Client: The target is a bacterial helix-turn-helix transcriptional regulator, possibly a single domain of it, and the binder is a nanobody.

Target sequence: MFFLDAVQEKRITAIFQYMLEEMQSDYLYKYDLLRNYLQLLVHEALKITPHTISIRQQNAAERITANFFERMEREFPIDSPGRQLALRAAGDYAQALAVHVNHLNHAVREVTGKSTSTHIADRILQEAKALLRHTDWPVATIANCLGFESSNYFSGFFKKQTGHAPRHVRTHVL

Starting design: QVQLVESGGGLVQAGGSLRLSCAASGSISSMYQMGWYRQAPGKQRELVAAINFIDFEMYADSVKGRFTLSRDNAKNTVYLQMNSLKPEDTAVYYCNVKSRGNYWGQGTQVTVSS

How does the nanobody sit?

Consultant: All the structures and outcomes here come from computation rather than measurement. Numbering runs sequentially along each chain, without an antibody scheme. The binder's CDR2 lays Phe53, Ile54 and Phe56 across a largely hydrophobic helical surface that includes the target's Ile120, Ile124 and Phe157. Binder residues 50, 52 and 56 hydrogen-bond through their backbone to the target's Tyr153. In CDR1, Ser30 and Tyr32 hydrogen-bond to the target's Asp92.

Client: What happens with F56W and E57Y, both in CDR2?

Consultant: The predicted effect is negative, so the starting design remains the running best. Trp56 still meets the target's Gly156, Phe157 and Lys160, but loses the packing and backbone hydrogen bond that Phe56 has with Tyr153. Glu57 only grazes Tyr153, and Tyr57 finds no lasting partner. The larger ring at 56 may fit awkwardly, though either replacement could be responsible.

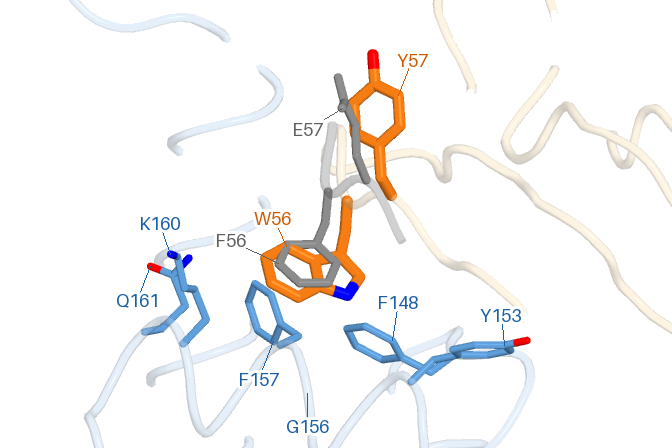
F56W and E57Y near the target's Tyr153, Gly156, Phe157 and Lys160, with old side chains gray, new ones orange and target residues blue. The close-ups each come from a single predicted structure, whose polar contacts are dashed; the description keeps to bonds found in a majority of the models.

Client: And D55F, in the same loop?

Consultant: This mutant is far less likely to bind, by the model. The binder's Asp55 hydrogen-bonds to the target's Ser117, which a phenylalanine side chain cannot do. The mutant cannot be placed reliably, so it is only an inference that this spot needs a polar group.

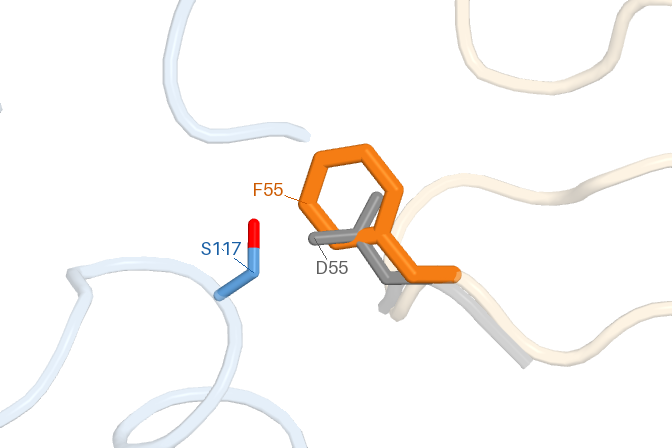
D55F beside the target's Ser117.

Client: What about F53W with M58I, again in CDR2?

Consultant: Predicted binding is essentially unchanged, and neither is kept. Trp53 covers much the same patch as Phe53, trading the target's Ile120 for Phe148. Ile58 keeps methionine's contact with the target's Tyr153 but lets go of Asn152. The binder's Lys98 gains a salt bridge to Glu149, while its Ala50 loses the bond to Tyr153, so gains and losses may cancel.

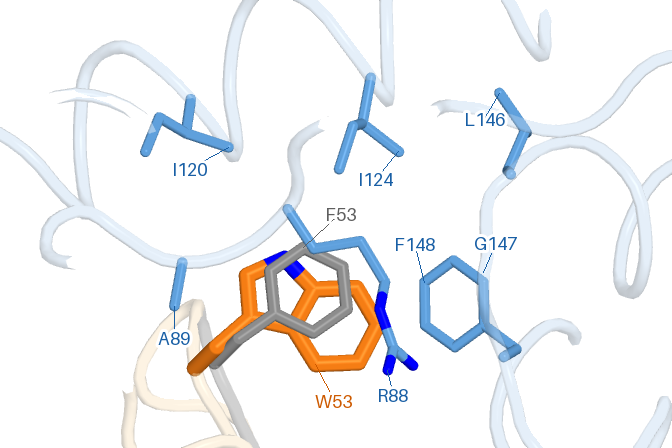
F53W among the target's Arg88, Ala89, Ile120, Ile124 and Phe148.

Client: How does the CDR2 pair I51W and M58F fare?

Consultant: The modelled interaction gets stronger, and this becomes the running best with both replacements. Phe58 lies against the target's Asn152 and Tyr153, as Met58 does, and the binder's framework Leu47 now reaches Tyr153 too. Residue 51 hardly meets the target as either isoleucine or tryptophan. A rigid ring may suit Tyr153 better than a flexible chain, but the credit cannot be divided between the replacements.

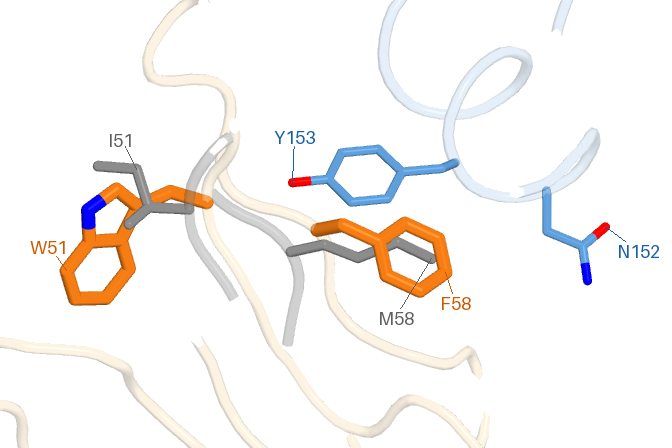
M58F and I51W with the target's Asn152 and Tyr153.

Client: What does Y32W do in CDR1?

Consultant: The mutant is predicted to bind more tightly and takes over as the running best. Trp32 retains tyrosine's hydrogen bond to the target's Asp92 and its contact with Arg88, while giving up packing against Ala89 and Asp92. The binder's Ser30 now touches Gly91, and its framework Tyr37 and Leu47 engage Glu149 as Gln33 and Lys98 withdraw. The benefit may come from this resettling, since the ring itself gains no partners.

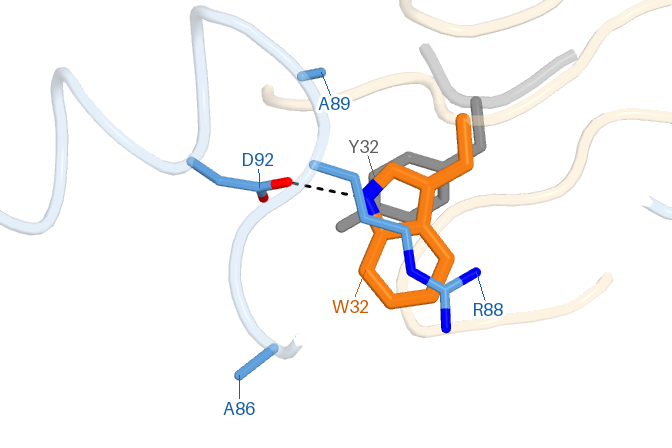
Y32W near the target's Arg88, Ala89 and Asp92.

Client: Back in CDR2, what about F53D?

Consultant: The predicted effect is strongly negative. The binder's Phe53 sits among the target's Arg88, Ala89, Ile120, Ile124 and Gly147. Asp53 instead forms a salt bridge with Arg88 and a hydrogen bond to Ser117, and the nanobody shifts, losing CDR1 hydrogen bonds to Asp92. The new polar links apparently cannot repay the loss of a ring covering hydrophobic surface.

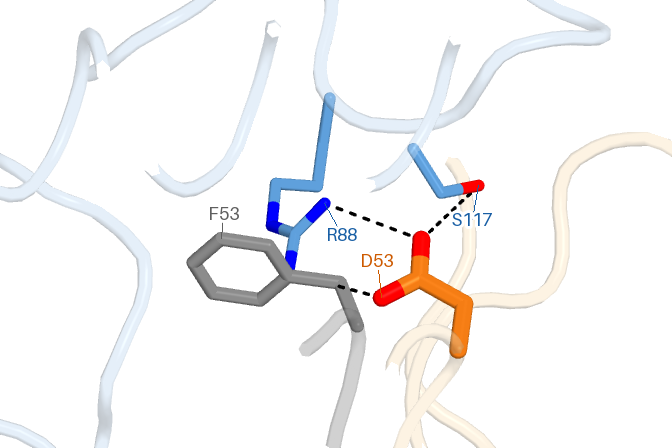
F53D with the target's Arg88 and Ser117, the old binder laid onto the new pose.

Client: And S29G in CDR1 together with F53L?

Consultant: By the model, binding becomes much less likely, and no dependable arrangement emerges. In the running best, Ser29 only brushes the target's Gly91, whereas Phe53 spans the patch from Arg88 to Ile124. Leucine may be too small for that space, although glycine could also loosen CDR1.

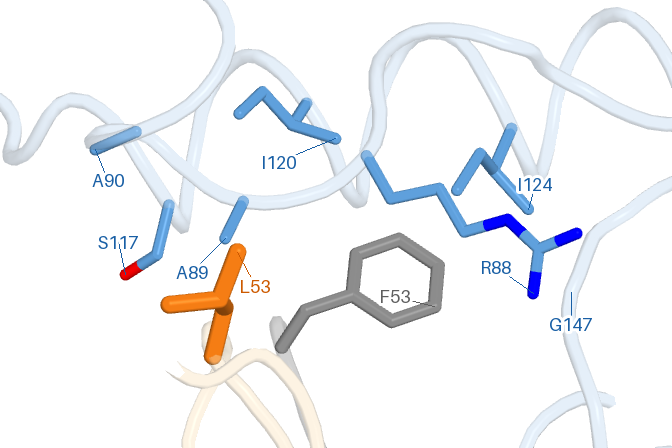
F53L laid onto the earlier design's pose, near the target's Arg88, Ala89, Ile120 and Ile124.

Client: What does F58N do alone?

Consultant: It is predicted to bind more weakly. Asn58 still touches the target's Tyr153 but lacks phenylalanine's contact with Asn152, and the binder's Leu47 comes away from Glu149 and Tyr153. This single replacement suggests that the ring at 58 contributes, perhaps by completing a nonpolar cluster around Tyr153.

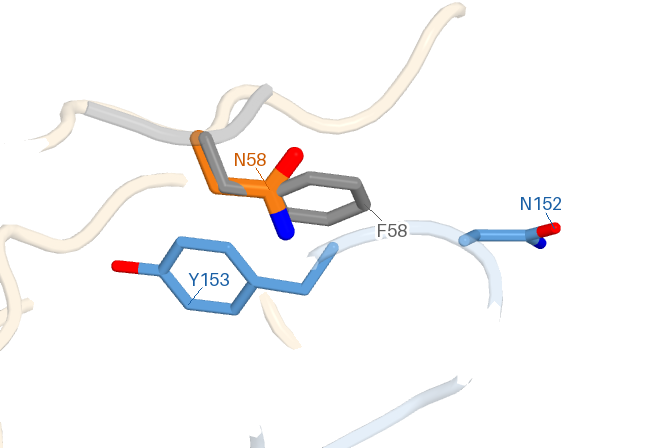
F58N beside the target's Asn152 and Tyr153.

Client: How about W32F combined with F58D?

Consultant: The predicted effect is heavily negative, and the binder's placement is too uncertain to read contacts from. Phe32 lacks the donor that Trp32 offers the target's Asp92. Asp58 puts a charge where a ring rests against the target's Asn152 and Tyr153. Either could plausibly do the damage.

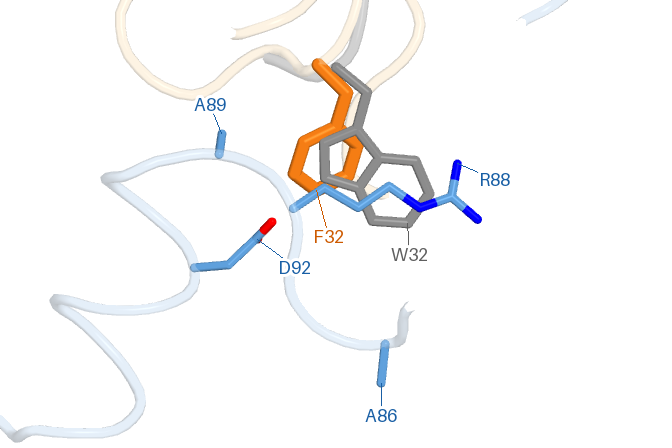
W32F laid onto the earlier design's pose, near the target's Arg88, Ala89 and Asp92.

Client: What happens with D55Y?

Consultant: The modelled interaction gets weaker. Tyr55 leans against the target's Ser117 without making aspartate's hydrogen bond, and a new salt bridge from the binder's Lys98 to Glu149 does not make up the difference. With both aromatic replacements faring worse, a small hydrogen-bond acceptor seems the better match for Ser117.

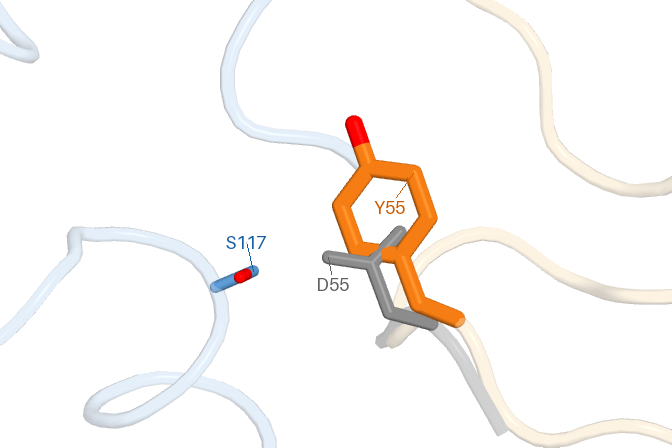
D55Y next to the target's Ser117.

Client: And leucines at two CDR2 positions, I54L and F56L?

Consultant: This mutant is predicted to bind far more weakly. Leu54 keeps isoleucine's contacts with the target's Ile120, Ala121, Phe148 and Phe157, and adds Ile124. Leu56 retains the backbone bond to Tyr153, but of phenylalanine's packing partners only Phe157 remains. The binder's Phe53 also slips off Ile120. Lost coverage at 56 looks the likelier cause, though the pairing leaves that unproven.

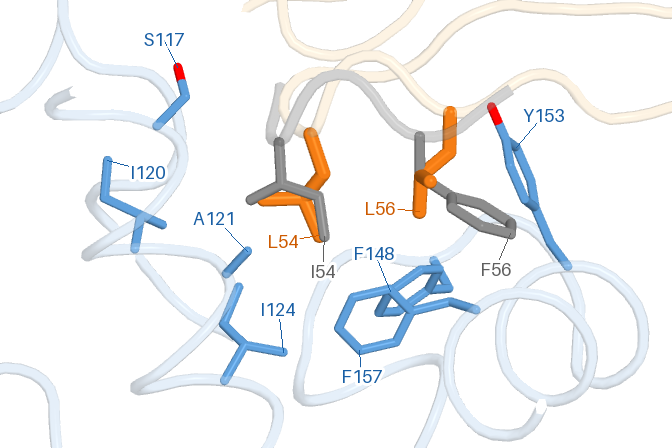
I54L and F56L with the target's Ile120, Ile124, Phe148, Tyr153 and Phe157.

Client: What about F56G?

Consultant: The model makes binding far less likely and offers no trustworthy pose. Glycine removes the ring that lies along the target's Tyr153, Gly156, Phe157 and Lys160. The target's Gly156 has no side chain, so it probably leaves a flat stretch of helix for that ring to cover. Extra flexibility in CDR2 may hurt as well.

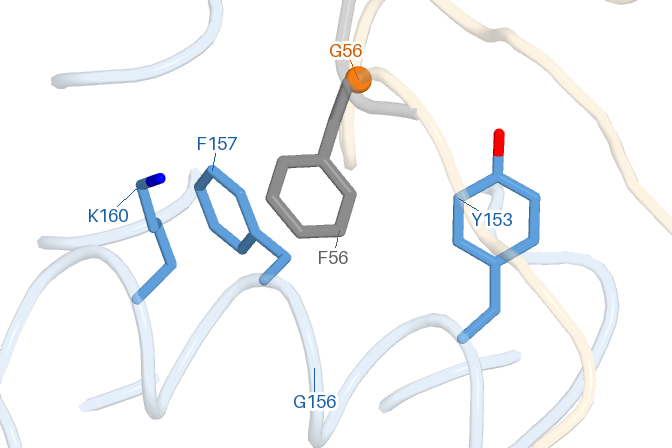
F56G laid onto the earlier design's pose, beside the target's Tyr153, Gly156, Phe157 and Lys160.

Client: How does I54W fare?

Consultant: Its predicted effect is sharply negative. The binder's Ile54 nestles among the target's Ile120, Ala121, Phe148 and Phe157, and tryptophan is probably too bulky for that hollow. The mutant's position is unresolved, so crowding remains an inference.

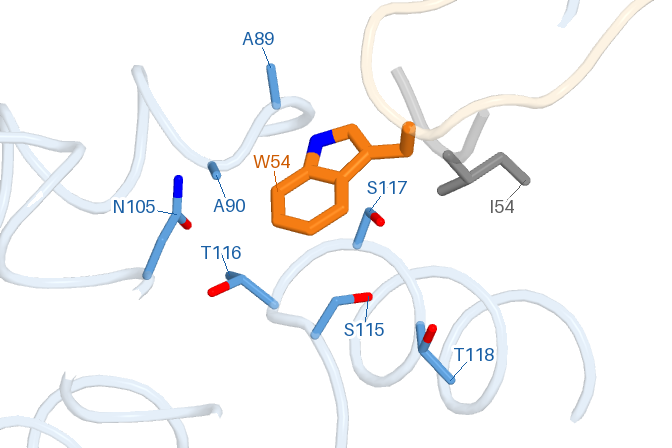
I54W laid onto the earlier design's pose, near the target's Ala89, Ala90, Thr116 and Ser117.

Client: And F53I, one residue earlier?

Consultant: This one is much less likely to bind, by the model, and again lacks a credible pose. Isoleucine is hydrophobic, but shorter and branched, and may not stretch from the target's Arg88 to Ile124 as Phe53 does. Only the mutant with tryptophan at 53 holds level, which suggests that a broad aromatic face matters here.

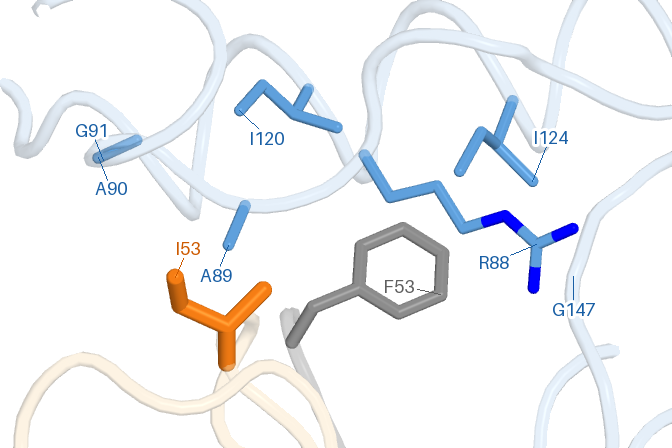
F53I laid onto the earlier design's pose, among the target's Arg88, Ala89, Ile120 and Ile124.

Client: What does F56Y do?

Consultant: The modelled interaction stays about the same, so Phe56 is retained. Tyr56 preserves phenylalanine's contacts and adds hydrogen bonds to the backbone of the target's Gly156 and Phe157. These bring no clear gain, perhaps because the hydroxyl gives up bonds to water in forming them.

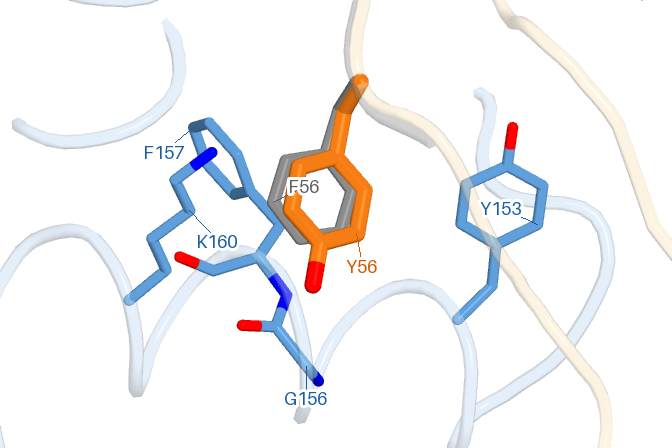
F56Y along the target's Tyr153, Gly156, Phe157 and Lys160.

Client: What if W32Y and F58M restore the original residues at those positions?

Consultant: Predicted binding is weaker than for the running best. Tyr32 regains packing against the target's Ala89 and Asp92, and Met58 touches Glu149 in place of Asn152. The binder's Tyr37 and Leu47 lose Glu149, and its Ala50 loses the bond to Tyr153. Trp51 is still present, so it does not sustain the predicted advantage by itself.

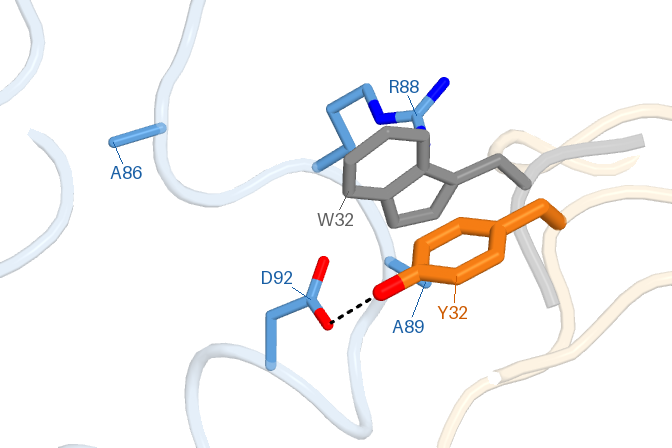
W32Y near the target's Arg88, Ala89 and Asp92.

Client: How about M31S in CDR1 with K98N in CDR3?

Consultant: The predicted effect is negative. Residue 31 only skims the target's Ala89 before and after. Asn98 hydrogen-bonds to the target's Glu149, which Lys98 scarcely reaches, but the binder's Ser30 loses its hold on Gly91 and Asp92. That loss may outweigh the new bond, and the contacts do not show which replacement causes it.

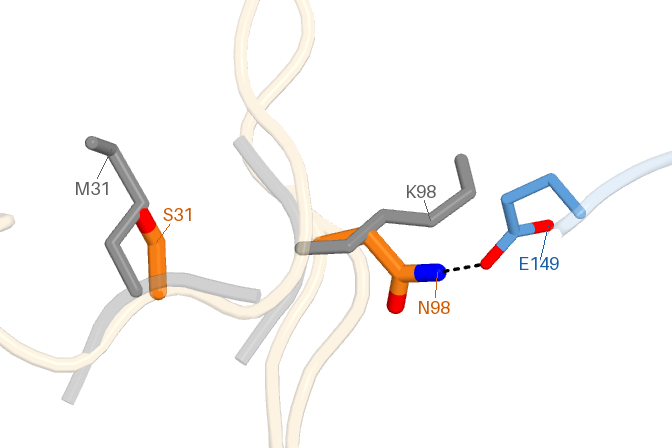
K98N and M31S with the target's Glu149.

Client: And S30D with Q33D, both in CDR1?

Consultant: The modelled interaction gets much weaker. Asp30 still touches the target's Gly91 but loses serine's hydrogen bonds to Asp92. Gln33 makes little contact, whereas Asp33 sits close to the target's negatively charged Glu149. Both replacements bring acid toward acid, so repulsion is a reasonable explanation, though their shares are unknown.

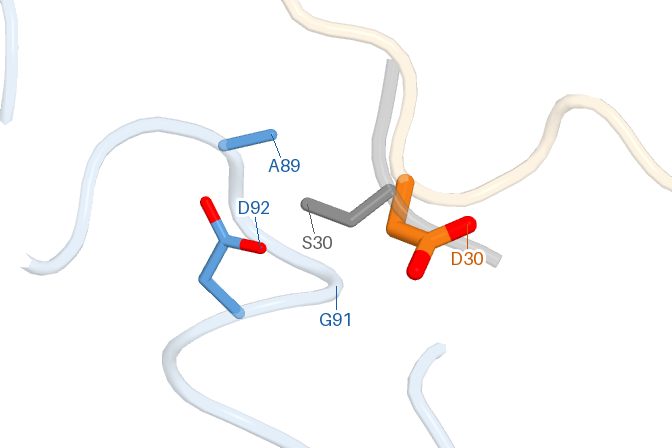
S30D near the target's Ala89, Gly91 and Asp92.

Client: Which design comes out best overall?

Consultant: The one carrying Y32W, I51W and M58F, which is predicted to bind far more tightly than the starting design. Its interface is modelled with confidence, and also includes the binder's Arg100 in CDR3, which forms a salt bridge with the target's Asp92 and a hydrogen bond to the backbone of Ala86.

Final design: QVQLVESGGGLVQAGGSLRLSCAASGSISSMWQMGWYRQAPGKQRELVAAWNFIDFEFYADSVKGRFTLSRDNAKNTVYLQMNSLKPEDTAVYYCNVKSRGNYWGQGTQVTVSS

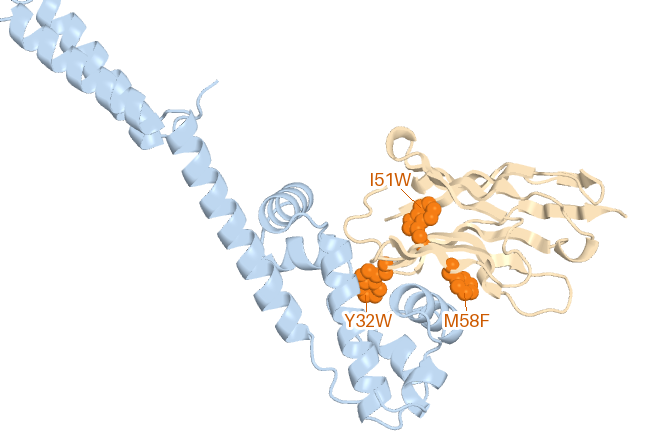
The whole final complex, with the target pale blue, the binder pale orange and the side chains that differ from the start as orange spheres.

Client: So what does this target want from a binder?

Consultant: The predictions favor a closely fitted hydrophobic CDR2 with hydrogen bonds around it. Binder position 53 does best with an aromatic ring between the target's Arg88 and Ile124, and 54 with a compact aliphatic side chain such as isoleucine. Position 56 suits phenylalanine or tyrosine along the helix bearing Tyr153 and Phe157, and 58 suits phenylalanine beside Tyr153. Around this core, the predictions favor Asp55 facing the target's Ser117, and Ser30 and Trp32 donating hydrogen bonds to its Asp92. Trp51 is carried along without evidence of a benefit of its own.

They disfavor smaller side chains at 53 and 56, tryptophan at 54, aromatics at 55 and asparagine at 58. Acidic residues facing the target's Asp92 and Glu149 also look best avoided. An added salt bridge or hydrogen bond is no guarantee of better predicted binding, especially when it comes at the cost of the aromatic packing or the bonds to Asp92.